The target is a LysR substrate-binding domain-containing protein from Enterobacteriaceae, possibly a single domain of it.

Target sequence: MVIALPRDNPLATQPTLALEQLRDVAPILFPREVAPGLYELVYNSCLRAGIDMQRAWQSSEISSSLSMVNAGFGFALVPQSMTCIQQPNVSYHPLSGAPLKTDIAIAW

Starting nanobody, numbered sequentially along its chain: QVQLQESGGGLVQPGGSLRLSCAASGDISGIKIRGWYRQSPGKQRELVATIFSNGITDHVYSVKGRFTISRENAKNAWYLQMNSLKPEDTGVYYCHAAKGAYLESWGQGTQVTVSS

Folding the sequences together gives this model.
């Protein structure tokens, strides 16, 4: 999982980011039915980091989330495989700090 | 300030079609996304479809294949073609435009009712 962020956001100068740094950036979230396991990982990781999920922008699918990042509307947490999608105003940042997967991916 | 006005709502039978229109006026420069939302009675407003300035479109799963968003740049307008309408599509449809995360505008809404 990596953070997709607008290139013009000041945080985009950092090589890695923690989700806690993005509390003032709107999250972009795809519907649960698109990828239920990934949705739960993203939603709960953002919620645990203190991100205001009530102000999330809706997208219809994961690739549409990147189009909203490109438009400057917020950040998205996406699989690393999505980094092959190149858009002018999207930069990708590996996560720093605690791994996302252990507490959430196996949570019931 | 962007002003948005919807039109094209109404009463239609199941399986019927409607075309919603949104006309934008005022300070329309810098709009990056244009869209449609809907609100059923007692529920939160939900996304239906989005069109980005680069022409990419996005439709929620429940309307994919039935609804199509489109844009007419010369008229500062965008549309929602709604086909194969179902009773669950009933609600108030709002057009939406945004220049950024905190720079958005909404129309007043147009009623769509799908009933036999």
């Amino acid at each position: 999982m990596v953070i997709a962020l607008p290139r013009d956001n000041p945080l985009a100068t950092q090589p890695t980011l923690a989700l806690e740094q993005l509390r003032d950036v709107a999250p972009i979230l795809f519907p649960r039915e698109v990828a239920p396991g990934l949705y739960e990982l993203v939603y709960n990781s953002c919620l645990r980091a203190g991100i205001d999920m009530q102000r999330a922008w809706q997208s219809s699918e994961i690739s549409s989330s990147l189009s909203m990042v490109n438009a400057g509307f917020g950040f998205a947490l996406v699989p690393q495989s999505m980094t092959c999608i190149q858009q002018p105003n999207v930069s990708y940042h590996p996560l720093s700090g605690a791994p996302l997967k252990t507490d959430i991916a196996i949570a019931w | 300030q962007v002003q948005l006005q919807e039109s094209g709502g109404g009463l239609v039978q199941p399986g019927g079609s409607l075309r919603l229109s949104c006309a934008a006026s005022g300070d329309i420069s810098g709009i990056k996304i244009r869209g449609w939302y809907r609100q059923s009675p007692g529920k939160q407003r939900e996304l239906v479809a989005t069109i980005f300035s680069n022409g990419i479109t996005d439709h929620v799963y429940s309307v994919k294949g039935r609804f199509t968003i489109s844009r007419e740049n010369a008229k500062n307008a965008w549309y929602l073609q709604m086909n194969s309408l179902k009773p669950e599509d009933t609600g108030v449809y709002y057009c939406h435009a945004a220049k950024g995360a905190y720079l958005e505008s909404w129309g007043q809404g147009t009623q769509v009712t799908v009933s036999s």

All structures and binding outcomes described here are computed predictions, and none has been measured in the laboratory.

The first trial makes the edit I33L in the nanobody's CDR1, and the design ranks better. The starting sequence has no reliable placement on the target, whereas the variant docks with L33 against the target's M68 and F73. Leucine is as hydrophobic as isoleucine but branches farther from the backbone, which may suit this nonpolar surface. The variant becomes the baseline.

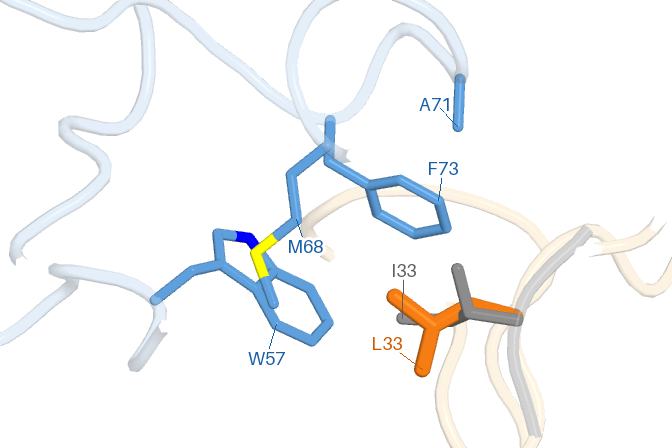
I33L near target W57, M68, A71 and F73, with the old side chain in gray, the new one in orange and target residues in blue. Each close-up shows one of several predicted models, with close polar atoms joined by dashes; the discussion ignores those that don't recur across predictions.

With L33F/I56M/Y102F, spread across the three CDRs, computed binding goes down sharply. In the baseline, L33 lies against target M68 and F73, I56 grazes target S67, and Y102 rests on target R55. The variant cannot be placed with confidence. A bulkier ring at 33 or the missing hydroxyl at 102 could contribute, but the edits cannot be separated.

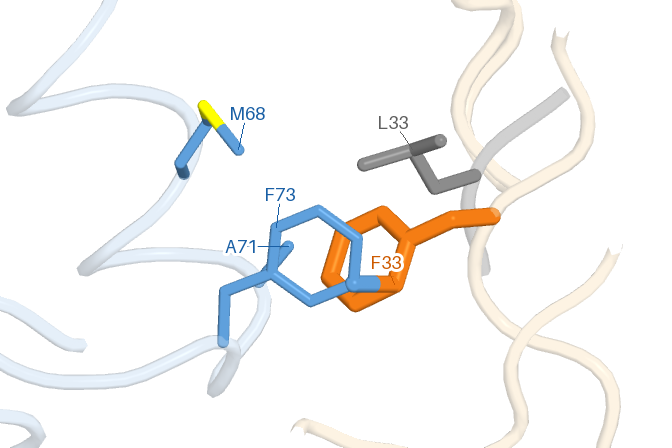
L33F beside target M68, A71 and F73.

F52Y/N54S/Y102R gives a much poorer predicted binder. In CDR2, F52 had covered target S67 and M68, and N54 had only brushed target N70; the variant has no dependable binding mode. An arginine at 102 might be repelled by target R55, although the CDR2 edits could equally be responsible.

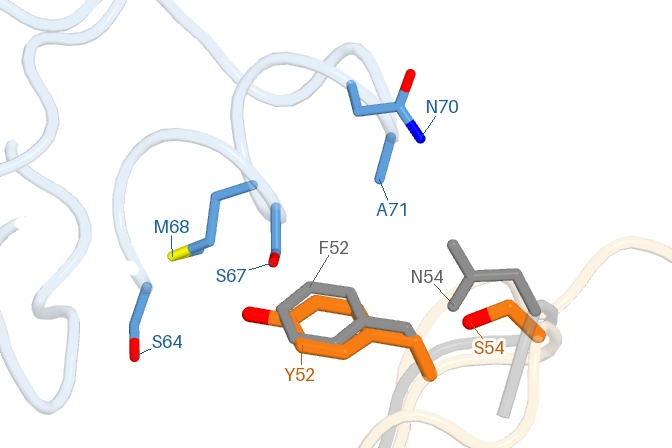
F52Y and N54S with target S64, S67, M68, N70 and A71.

Made alone, I56D in CDR2 ranks worse. The isoleucine has only a marginal contact with target S67, yet with aspartate the placement becomes uncertain. So light a contact does not readily explain the loss.

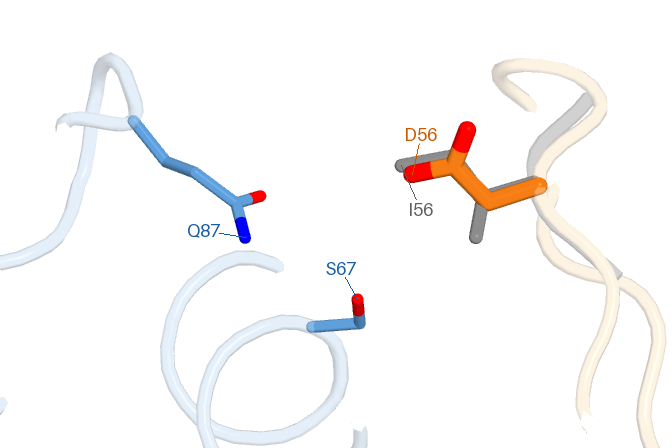
I56D with target S67 and Q87.

The edit F52L lowers computed binding greatly. The phenylalanine sits against S67 and M68 on the target's helix, and with the smaller leucine no convincing complex emerges. This particular baseline may depend on the ring's broad surface to hold its position.

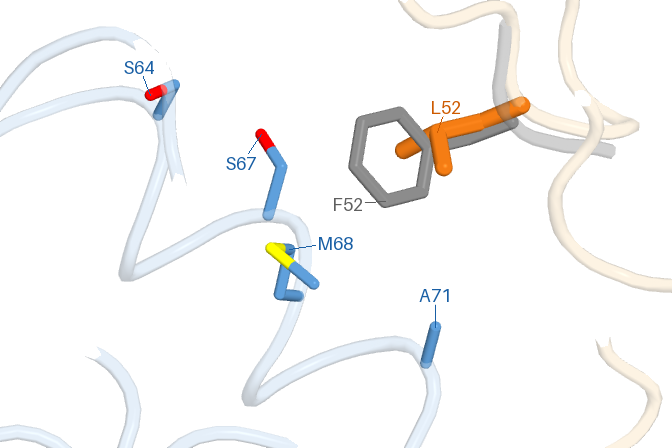
F52L next to target S64, S67, M68 and A71.

A101I, in CDR3, yields a poorer predicted binder. The alanine's methyl group lies against target W57, while the isoleucine variant finds no clear position. A hydrophobic residue is a natural partner for tryptophan, but there may be too little room for a larger, branched one.

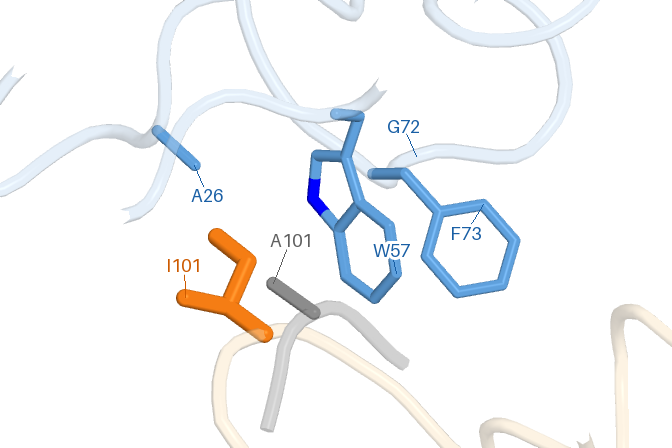
A101I among target A26, W57, G72 and F73.

Also in CDR3, A98L ranks far worse. A98 contacts the target's aromatic residues W57 and F73, and the docking becomes unreliable once it is enlarged. Alanine probably lets the loop approach these rings more closely than leucine can.

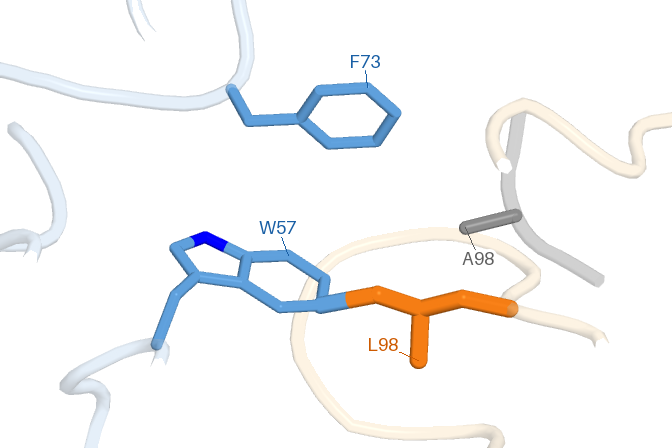
A98L with target W57 and F73.

Computed binding falls steeply with I56V/G100S/A101P. Beforehand, I56 skims target S67, G100 skims target W57 and F73, and A101 rests on W57; afterwards no contacts can be assigned reliably. Replacing glycine and introducing proline both restrict the backbone and might reshape CDR3, though no edit is tested on its own.

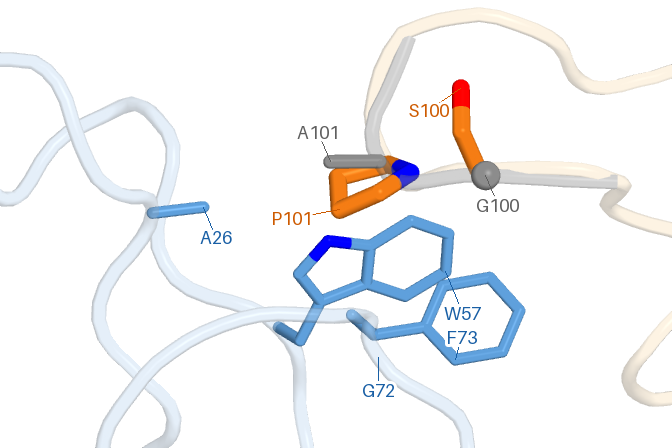
A101P and G100S laid onto the earlier design's pose, near target A26, W57, G72 and F73.

The combination L33N/G100P/A101V is a far poorer predicted binder and has no well-defined docking. It puts a polar amide where L33 met target M68 and F73, a rigid proline where G100 lightly touched target W57 and F73, and a branched side chain where A101 met W57. Any of these could disturb the fit.

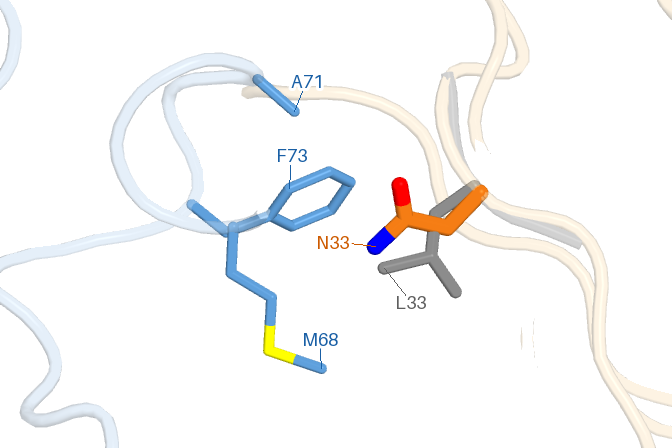
L33N laid onto the earlier design's pose, beside target M68, A71 and F73.

K32D/L33I/F52V ranks much worse. In the baseline, K32 and L33 lie on target F73, L33 also reaches target M68, and F52 covers target S67 and M68. The variant loses this defined arrangement. Restoring isoleucine at 33 undoes the earlier gain and is a plausible cause, but the shorter side chains at 32 and 52 may also matter.

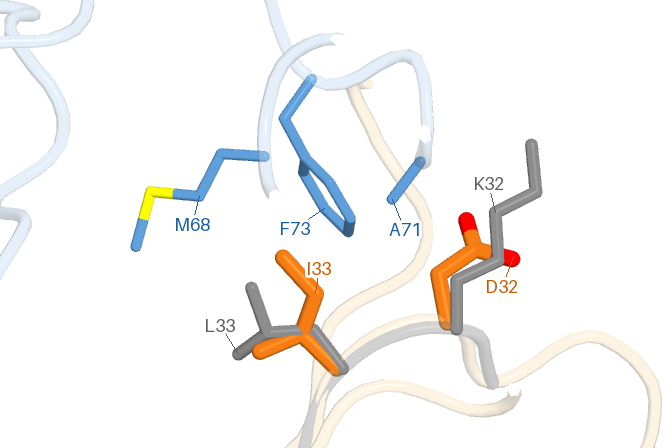
K32D and L33I laid onto the earlier design's pose, with target M68, A71 and F73.

With K32Y alone, in CDR1, computed binding goes down by a large margin. Lysine lies against target F73, where its flexible hydrocarbon stretch can follow the ring. Tyrosine could in principle pair with that ring too, but the variant has no trustworthy placement, perhaps because the side chain is too broad and rigid.

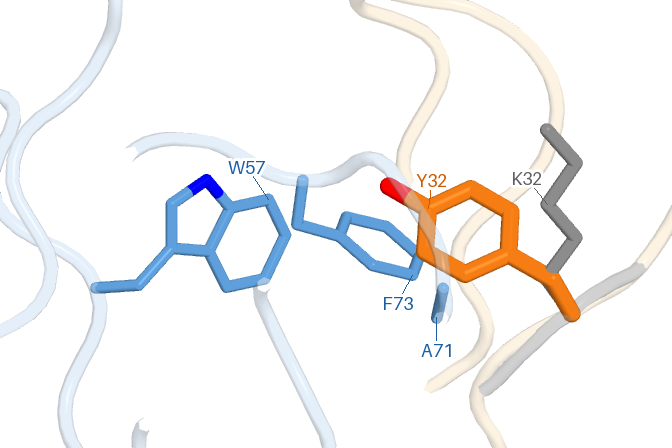
K32Y laid onto the earlier design's pose, near target W57, A71 and F73.

I28T/H96L/G100N makes a better predicted binder and becomes the new baseline. Position 28 in CDR1 has no persistent target contact before or after. In CDR3, L96 takes over the histidine's contact with target W57, and N100 touches target W57 and F73 as lightly as the glycine did.

Elsewhere, the binder's F52 gains target A71, its Y102 forms a hydrogen bond to the backbone of target A26, and its L33 loses target M68. This suggests a small shift in how the nanobody sits. Leucine may be a better nonpolar partner for W57 than histidine, but the gain belongs to the three edits together.

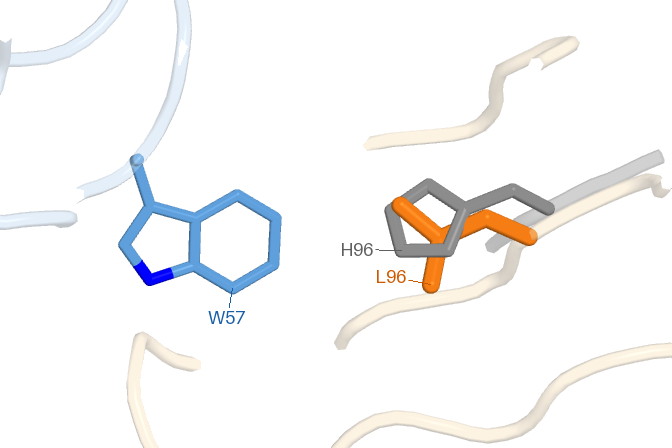
H96L against target W57.

F52L is tried again on this baseline and ranks better, so it is carried forward. The phenylalanine touched target S67, M68 and A71; leucine keeps S67 and A71 and gives up M68. The same edit was very costly earlier, so the intervening edits change what position 52 prefers. They may anchor the nanobody well enough for a smaller side chain to settle against the helix, although the contacts alone do not explain the improvement.

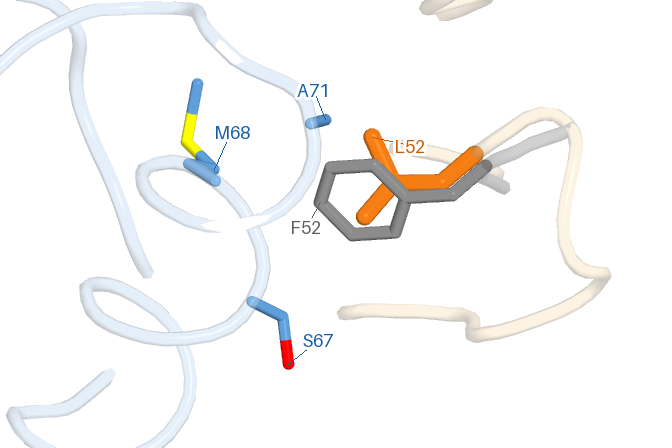
F52L with target S67, M68 and A71.

A second trial of I56D leaves computed binding about the same. I56 now sits firmly against target S67, and aspartate replaces that contact with a hydrogen bond to the serine, while the binder's L33 gains target W57. Polar and nonpolar contacts seem to be worth about the same here, and this baseline tolerates an edit that the earlier one did not. I56 is retained.

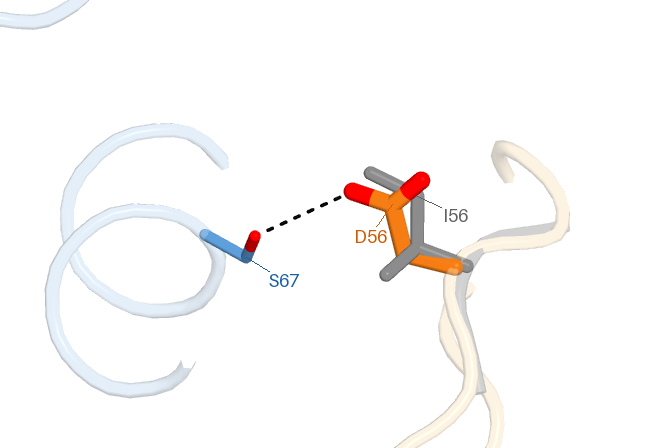
I56D beside target S67.

S29F, in CDR1, ranks about level with the baseline and is not kept. Neither serine nor phenylalanine makes a lasting contact with the target, so the added hydrophobic surface presumably has nothing to bind.

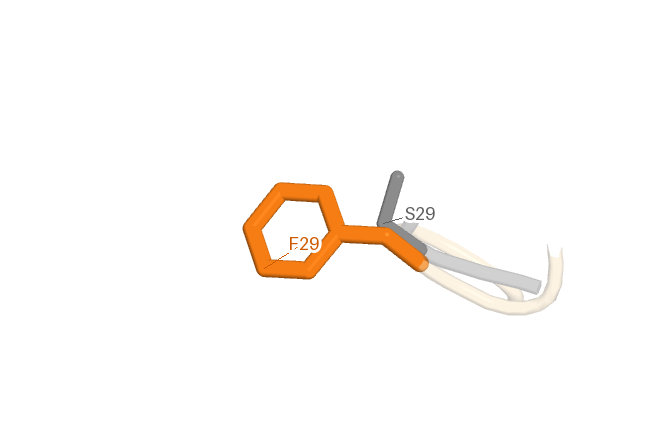
S29F, with no target residue close enough to be drawn.

With A98I, the design is a much poorer predicted binder. The alanine still lies against target W57 and F73, and isoleucine leaves the complex unresolved, as leucine did before. Two larger side chains failing on different baselines point to a tight limit on space at this position.

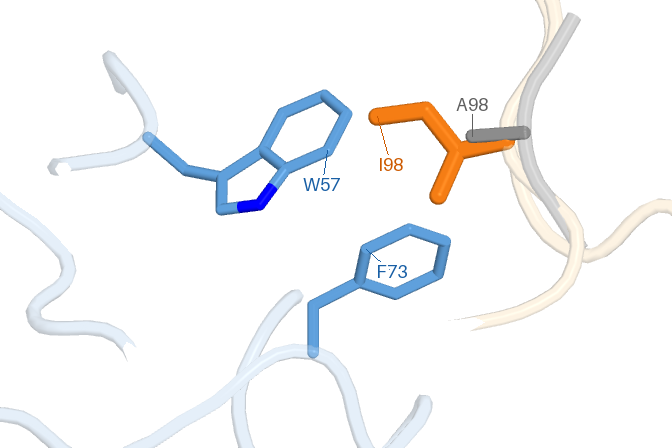
A98I laid onto the earlier design's pose, with target W57 and F73.

The best design overall carries I28T/I33L/F52L/H96L/G100N. It ranks far better than the start, and its interface is predicted with moderate confidence.

Its sequence is: QVQLQESGGGLVQPGGSLRLSCAASGDTSGIKLRGWYRQSPGKQRELVATILSNGITDHVYSVKGRFTISRENAKNAWYLQMNSLKPEDTGVYYCLAAKNAYLESWGQGTQVTVSS

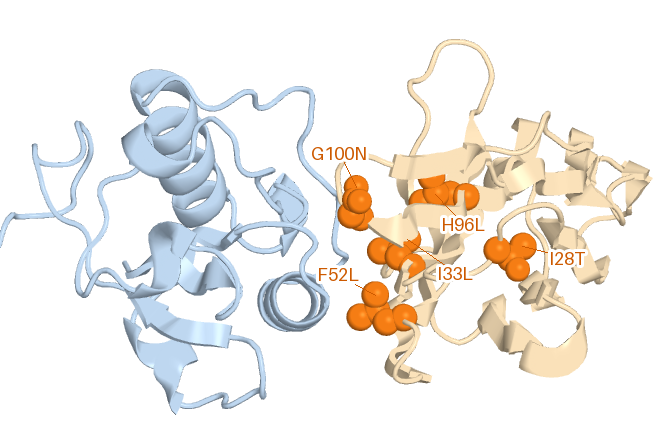
The whole final complex, with the target in pale blue, the binder in pale orange and the side chains that differ from the start as orange spheres.

The predictions favor a binder that fits closely around the target's aromatic loop residues. The nanobody's L96, A98, A101 and E104 lie against target W57, and its K32, L33, A98 and A101 against target F73. Alanine is preferred to the larger residues tried at 98 and 101, leucine to isoleucine at 33, and lysine to tyrosine at 32. Leucine at 96 is supported only as part of a combined edit. On the target's helix, leucine at binder position 52 meets S67 and A71, but it is favored only once I28T/H96L/G100N is in place. In the final background, either isoleucine or aspartate at binder position 56 suits target S67.

Polar contacts complete the modelled interface. The backbone of binder A101 forms a hydrogen bond to target W57, and binder Y102 bonds to the backbone of target D24 and A26. Binder D58 hydrogen-bonds to target S60 and S64. From the framework, L47 rests on target Q58 and S59 with a backbone hydrogen bond to Q58, and K64 forms a salt bridge with target E61. No trial tests these polar contacts in isolation.

The predictions argue against extra bulk at binder positions 32, 98 and 101, and show no benefit from a large hydrophobic residue at 29, which does not engage the target. They favor compact nonpolar contacts with the target's aromatic rings and helix, supported by hydrogen bonds to its loops.